Target (MafI family immunity protein; the sequence may be one domain of it): MSDFAIVESLFSRLLSALNGVFSVSEIAEVSEFVDVGEYGLALDTAVDIFVEERKVPEEHVIVLVQSLAIALALPTAEYSERLRAAGRE
Starting binder (a nanobody, numbered sequentially along the chain): QVQLQESGGGLVQAGGSLRLSCAASGTIGSIYIMGWYRQAPGKERELVAGILSSGRKNYADSVKGRFTISRDNAKNTVYLQMNSLKPEDTAVYYCAVVEFTEGGPPGLNLYWGQGTQVTVSS

Folding the sequences together gives this model.
């Protein structure tokens, strides 16, 4: 499975896991970046929504975000720290 | 469901090397990522290295050039070769596997090993 296919599969899983947690418009914001291949912006947007809306991420969501950061060669610590802080607040 | 068996930890002097192994067994679905995390006393668990099913590797900046992750797909085993070890590498090292399974809502399963202690003396 190619890196692109892995990223697409992980985003599909993330968006599915966010159903019922994010609003329809919040899902659409993330999905639109994924659709145009702006994966870094998609991931940033999802994390920003958790933090700004003070939503409590489940562990599997944190793992999906960490996995995406790995696949995208992005700094994983920043994303997980922000998400875990959101869950504490 | 997946079982993880870790090995290879221990005590080593600074500048030394260790090789960690983690074998996955049981009913194994689609494994997307295998990785190594570490946790020093009083600190949060941090990602050390990850390897995708495609073979792509990612490393924390603090270990780049010193650590190498690899996997043996036939054995469902991930390795971490740790060279030029420093006292700040001292931690419990955990193997992690991210697997996809179907059933009910789609989801990922996260499996952790029990951890193996790595101690680097100066």
């Amino acid at each position: 499975m190619s890196d692109f296919a892995i990223v697409e599969s992980l985003f599909s899983r993330l968006l599915s896991a966010l159903n019922g947690v994010f609003s329809v418009s919040e899902i659409a914001e993330v999905s639109e970046f994924v659709d145009v291949g702006e994966y870094g912006l998609a991931l940033d947007t999802a994390v920003d929504i958790f933090v700004e809306e003070r939503k409590v991420p489940e562990e599997h969501v944190i793992v999906l975000v960490q996995s995406l950061a790995i696949a995208l060669a992005l700094p994983t610590a920043e994303y997980s720290e922000r998400l875990r802080a959101a869950g504490r607040e | 469901q997946v079982q993880l068996q870790e090995s290879g930890g221990g005590l080593v002097q600074a500048g030394g090397s260790l090789r960690l192994s983690c074998a996955a067994s049981g009913t194994i679905g689609s494994i997307y990522i295998m990785g190594w995390y570490r946790q020093a006393p009083g600190k949060e668990r941090e990602l050390v290295a990850g390897i995708l099913s495609s073979g792509r590797k990612n490393y924390a900046d603090s270990v780049k050039g010193r650590f190498t992750i690899s996997r043996d797909n036939a054995k469902n085993t991930v390795y971490l070769q740790m060279n030029s070890l420093k006292p700040e590498d001292t931690a419990v090292y955990y193997c992690a596997v991210v697997e996809f399974t179907e059933g009910g809502p789609p989801g990922l399963n996260l499996y952790w090993g029990q951890g193996t202690q790595v101690t680097v003396s100066s």

Immunity proteins protect bacteria from toxins, often those made by the cell itself or its relatives. In the starting model, the nanobody lay mainly across helices of the target. Leu52 of CDR2 packed on the target's Ile6 and Ala71, Ile33 of CDR1 on Ser67, and framework Leu47 on Ile70 and Thr76. CDR3 placed Phe100 on Arg13, Leu108 on Leu64 and Leu110 on Val63. At the polar edge, the binder's Arg56 formed a salt bridge with the target's Asp3, and Ser54 hydrogen-bonded to the same residue.

Both the structures and the binding outcomes here were computed from models, and none has been measured. Each mutant was compared with the baseline, meaning the best design up to that point.

The first mutant was p.Ile33Leu/p.Leu52Tyr. In the baseline, Ile33 packed on the target's Ser67, and Leu52 on Ile6 and Ala71. There was reason to expect that the pair made binding to the target weaker, so the baseline stayed. Neither new side chain was placed reliably. Tyrosine is larger and more polar than leucine, which may have suited the greasy Ile6 and Ala71 poorly, but the pair cannot be separated.

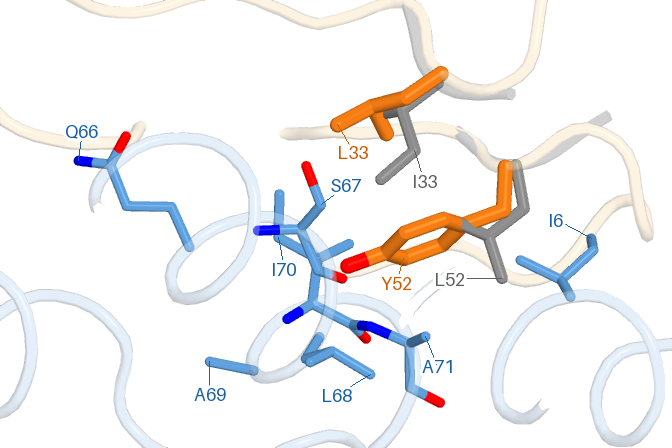
Close-up of p.Ile33Leu/p.Leu52Tyr near the target's Ile6, Ser67, Ile70 and Ala71, with old side chains gray, new ones orange and target residues blue. Dashes in these pictures mark polar contacts in a single prediction; the discussion ignores those that don't recur across predictions.

Next came p.Leu52Arg/p.Leu108Ile. Leu52 still sat on the target's Ile6 and Ala71, while Leu108 in CDR3 packed on Leu64. With both substitutions made, binding was predicted to be poorer, and the baseline was kept. The model gave no dependable position for either residue. A plausible factor was arginine's charge, set against nonpolar neighbors, though isoleucine's share is unknown.

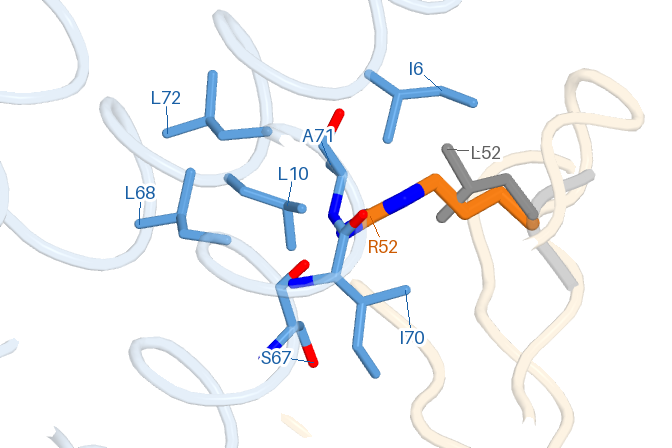
Close-up of p.Leu52Arg beside the target's Ile6, Ser67, Ile70 and Ala71.

The third mutant carried p.Ser54Asn alone. Ser54, in CDR2, packed on the target's Ser2 and hydrogen-bonded to Asp3. As far as binding the target went, the substitution was predicted to be about neutral, and the baseline did not change. Asn54 kept the hydrogen bond to Asp3 and packed on Ile6. Elsewhere, the binder's Tyr37 gained a hydrogen bond to Gln66, and Arg56 packed on Ala71. One polar side chain had replaced another, which may be why little changed.

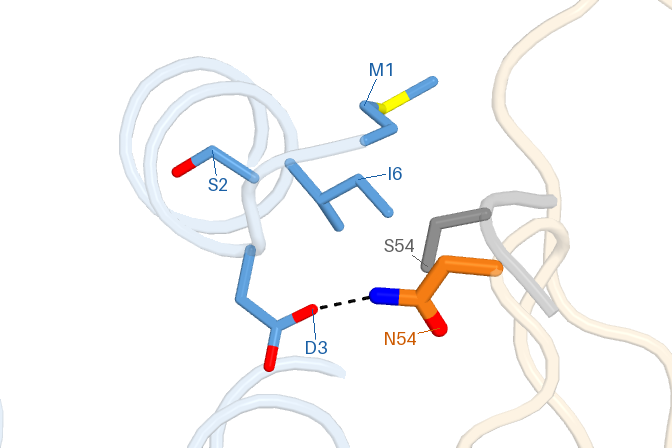
Close-up of p.Ser54Asn near the target's Met1, Ser2, Asp3 and Ile6.

In p.Ile33Asn/p.Leu108Tyr, the residues replaced were Ile33, packed on the target's Ser67, and Leu108, packed on Leu64. Under this pair, predicted affinity for the target went down, leaving the baseline in place. Neither replacement had a trustworthy pose. Both new residues are more polar than the old ones, which may have cost greasy contact, but the loss cannot be assigned to one of them.

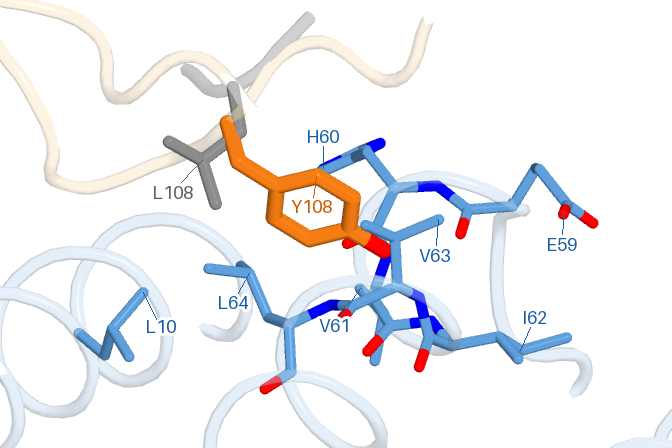
Close-up of p.Leu108Tyr near the target's Leu10, Glu59, Val63 and Leu64.

The next mutant, p.Leu52Arg/p.Leu108Phe, altered the same two baseline leucines, one on the target's Ile6 and Ala71 and the other on Leu64. There was reason to expect weaker binding from the combination, and the baseline stood. Again, neither side chain was placed with confidence. Arginine's charge in a nonpolar spot remained a reasonable suspect, and phenylalanine's bulk was another.

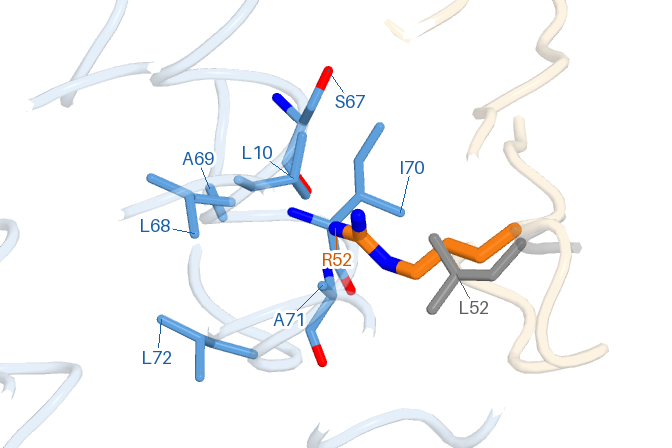
Close-up of p.Leu52Arg near the target's Leu10, Ser67, Ile70 and Ala71.

The mutant p.Leu52Ala/p.Leu110Ile trimmed Leu52, which touched the target's Ile6 and Ala71, and reshaped Leu110, which packed on Val63. With the two made together, binding was predicted to be comparable, so the baseline was retained. The new contacts could not be read reliably. All the residues involved are nonpolar, which may have helped, but a tie for the pair does not show that each substitution was neutral alone.

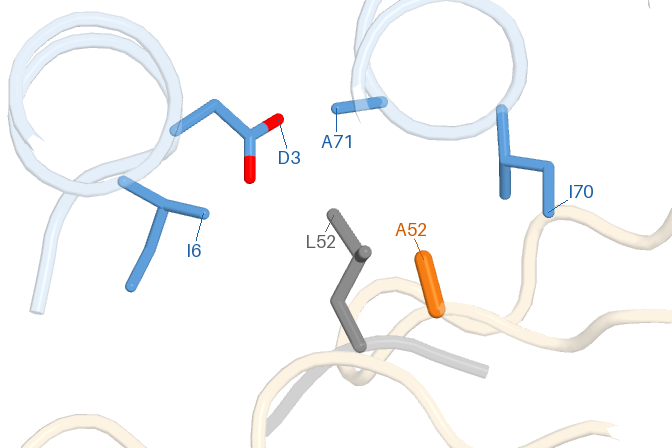
Close-up of p.Leu52Ala near the target's Asp3, Ile6, Ile70 and Ala71.

Two CDR3 residues changed in p.Phe100Val/p.Leu108Val: Phe100, which packed on the target's Arg13, and Leu108, which packed on Leu64. As far as binding the target went, the pair was predicted to be beneficial, and this mutant became the new baseline. Val100 now packed on Ser9, and Val108 on Leu10 and Arg13, while the binder's Ile31 gained contact with Ile6. Smaller side chains may have let CDR3 settle better here, although the two contributions were not separated.

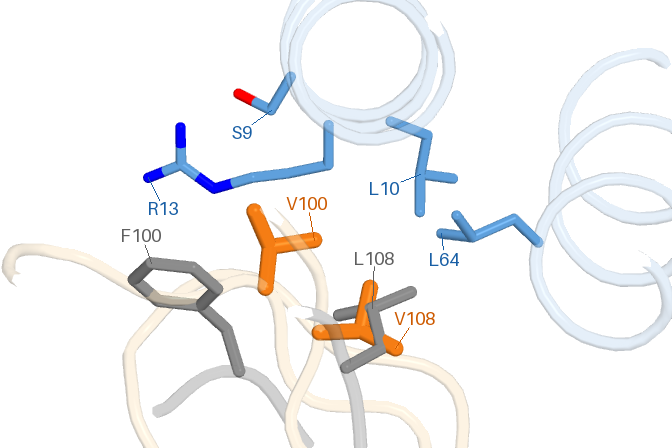
Close-up of p.Phe100Val/p.Leu108Val near the target's Ser9, Leu10, Arg13 and Leu64.

On that background, p.Leu52Phe was tested alone. Leu52 now packed on the target's Ile70 and Ala71. Under this substitution, predicted affinity for the target went down by a large margin, and the baseline was unchanged. Phe52 had no reliable pose. Because phenylalanine is also greasy, its larger, flat ring is a likelier problem than polarity.

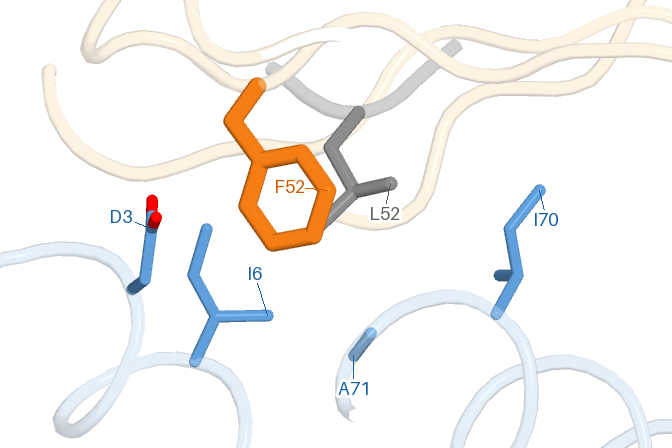
Close-up of p.Leu52Phe near the target's Asp3, Ile6, Ile70 and Ala71.

The mutant p.Arg56Ile/p.Val100Phe removed an arginine that made a salt bridge with the target's Asp3, reached the backbone of Ile70 and Ala71 through side-chain hydrogen bonds, and packed on Ala71. It also replaced Val100, which packed on Ser9. There was reason to expect weaker binding, and the baseline held. Ile56 packed on Asp3, Phe100 packed on Leu10 and Arg13, and Tyr37 hydrogen-bonded to Gln66. Isoleucine cannot form a salt bridge or side-chain hydrogen bonds, which probably mattered, but Phe100 may have contributed too.

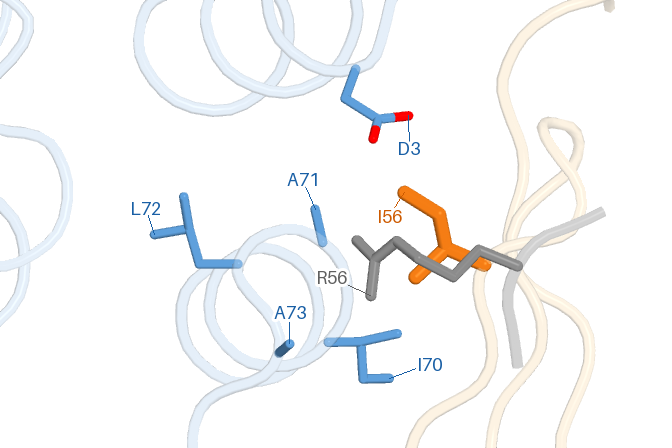
Close-up of p.Arg56Ile near the target's Asp3, Ile70, Ala71 and Ala73.

With p.Leu52Asp, the leucine resting on the target's Ile70 and Ala71 gave way to a short, charged residue. If this substitution was made, binding was predicted to be poorer, so the baseline remained. The binder took up a different pose, in which Asp52 packed on Phe4. A negative charge is a poor substitute for leucine against nonpolar residues, which fits the result.

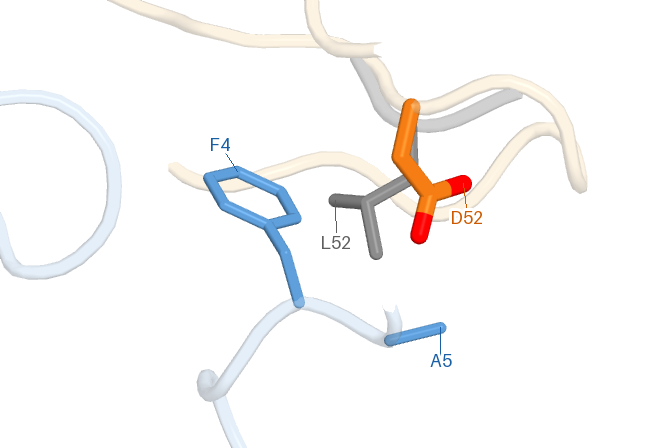
Close-up of p.Leu52Asp near the target's Phe4 and Ala5, with the old binder laid onto the new pose.

The mutant p.Arg56Gly/p.Val98Ala again removed Arg56, with its salt bridge to the target's Asp3 and its hydrogen bonds to the backbone of Ile70 and Ala71. Val98, in CDR3, made only slight contact with Ser67. As far as binding the target went, the pair was predicted to be detrimental, and the baseline was kept. Neither new residue was placed reliably. Glycine has no side chain with which to replace arginine's interactions, a likely cause, though the alanine was not tested separately.

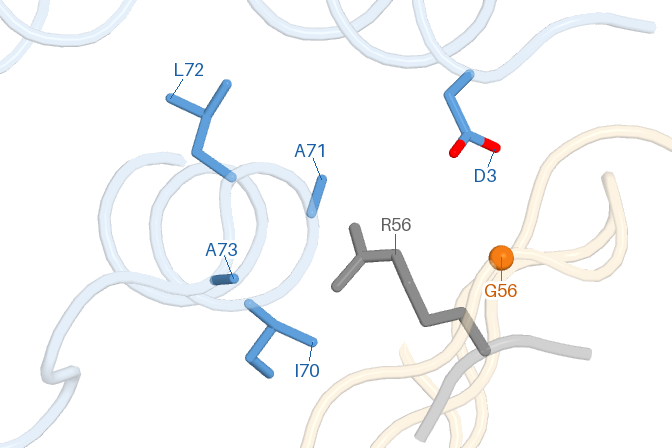
Close-up of p.Arg56Gly near the target's Asp3, Ile70, Ala71 and Ala73.

In p.Ile31Leu, one CDR1 residue changed to another of the same size but different branching. Ile31 had packed on the target's Ile6. Under this substitution, predicted affinity for the target went up by a large margin, and the mutant became the baseline. Yet Leu31 made only marginal contact with Asp3, Ala5 and Ile6. The contacts therefore do not explain the gain.

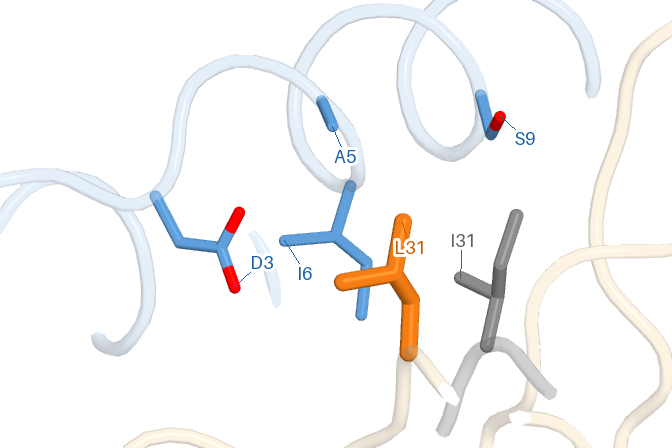
Close-up of p.Ile31Leu near the target's Asp3, Ala5, Ile6 and Ser9.

The substitution p.Leu52Phe was then repeated on the new baseline, where Leu52 packed on the target's Ile70 and Ala71. There was reason to expect much weaker binding, and the baseline stayed. The pose shifted, and Phe52 packed on Ile6. Ile33 exchanged Ser67 for Ala71, Tyr37 reached Ile70, and Leu47 reached Ala73, but Glu44 lost its packing and salt bridge with Arg84. The larger ring may have forced this shift, at the cost of a charge pairing.

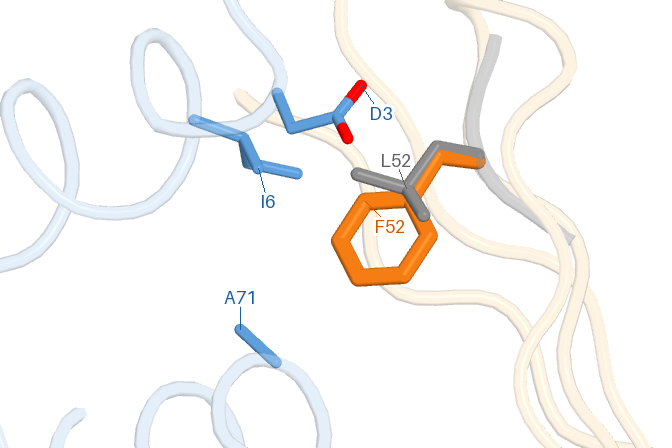
Close-up of p.Leu52Phe near the target's Asp3, Ile6 and Ala71, with the old binder laid onto the new pose.

Also repeated was p.Ser54Asn, though Ser54 no longer had a steady contact with the target. If the substitution was made on this background, binding was predicted to be poorer, and the baseline was retained. Asn54 made no steady contact either, but nearby Leu52 lost its packing on Ala71. That loss may have played a part; the direct contacts of residue 54 explain nothing.

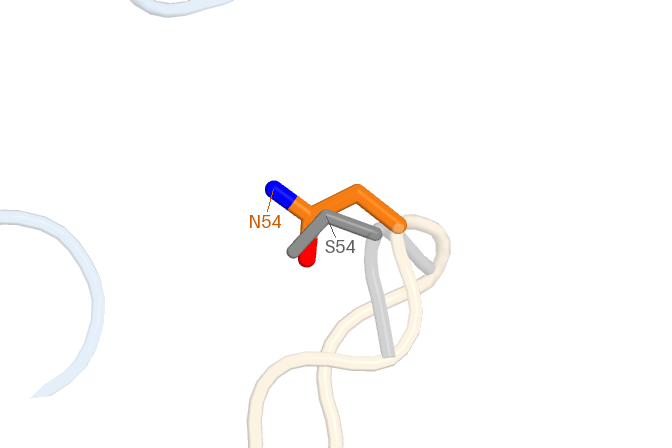
Close-up of p.Ser54Asn, with no target residue near enough to be drawn.

The mutant p.Leu52Phe/p.Val98Ile combined the change at Leu52, still on the target's Ile70 and Ala71, with one at Val98, which lightly touched Leu10 and Ser67. As far as binding the target went, the pair was predicted to be strongly detrimental, so the baseline stood. Neither side chain had a clear pose. The outcome matched that of phenylalanine alone at position 52, where its size may be the difficulty; any effect of isoleucine is hidden.

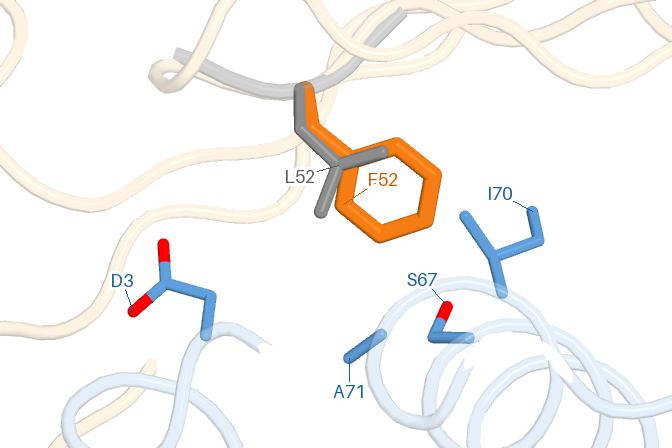
Close-up of p.Leu52Phe near the target's Asp3, Ser67, Ile70 and Ala71.

In p.Val100Phe/p.Glu102Asp, Val100 packed on the target's Ile6 and Ser9, while Glu102 had no steady contact. Under the pair, predicted affinity for the target went down by a large margin, and the baseline was not replaced. Phe100 kept both contacts and added Leu10, but Val108 lost its packing on Ser9 and Leu10. The bulkier ring may have crowded out Val108, though the aspartate was not tested alone.

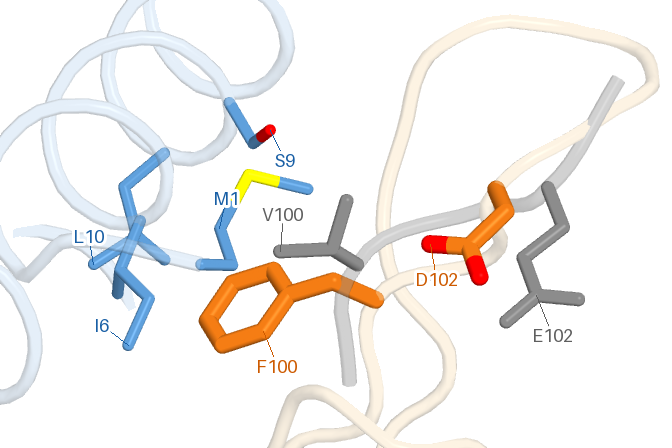
Close-up of p.Val100Phe/p.Glu102Asp near the target's Met1, Ile6, Ser9 and Leu10.

The overall best design was the one carrying p.Ile31Leu/p.Phe100Val/p.Leu108Val, predicted to bind far better than the start.

Best design: QVQLQESGGGLVQAGGSLRLSCAASGTIGSLYIMGWYRQAPGKERELVAGILSSGRKNYADSVKGRFTISRDNAKNTVYLQMNSLKPEDTAVYYCAVVEVTEGGPPGVNLYWGQGTQVTVSS

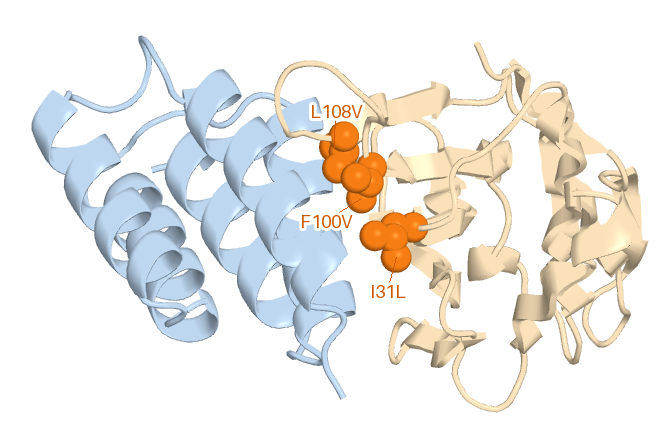
The whole modelled complex, with the target pale blue, the binder pale orange and the side chains that differ from the start shown as orange spheres.

For this target, the predictions favored a compact, greasy center with charged or polar contacts around it. Position 52 favored leucine, on the target's Ile70 and Ala71. Phenylalanine was much worse there even alone, aspartate was worse, and tyrosine and arginine did poorly in pairs. Alanine tied, but only alongside a second change. Positions 100 and 108 favored valine against Ile6, Ser9, Leu10 and Arg13, although the two valines arrived together and every return to Phe100 had a partner. Ile33, on Ile6, Ser67 and Ile70, was best kept, with the caveat that its replacements were tested only in pairs.

Position 56 favored arginine, whose side chain hydrogen-bonded to the backbone of Ile70 and Ala71; both replacements came in losing pairs. Glu44, which was never changed, formed salt bridges with Arg84 and Arg88 and seemed worth preserving. Leucine at position 31 was strongly favored for reasons the contacts do not reveal, and serine at 54 was the safer choice, since asparagine tied early but lost later. The main things to avoid were large rings or charge at position 52 and, more tentatively, bulk at position 100.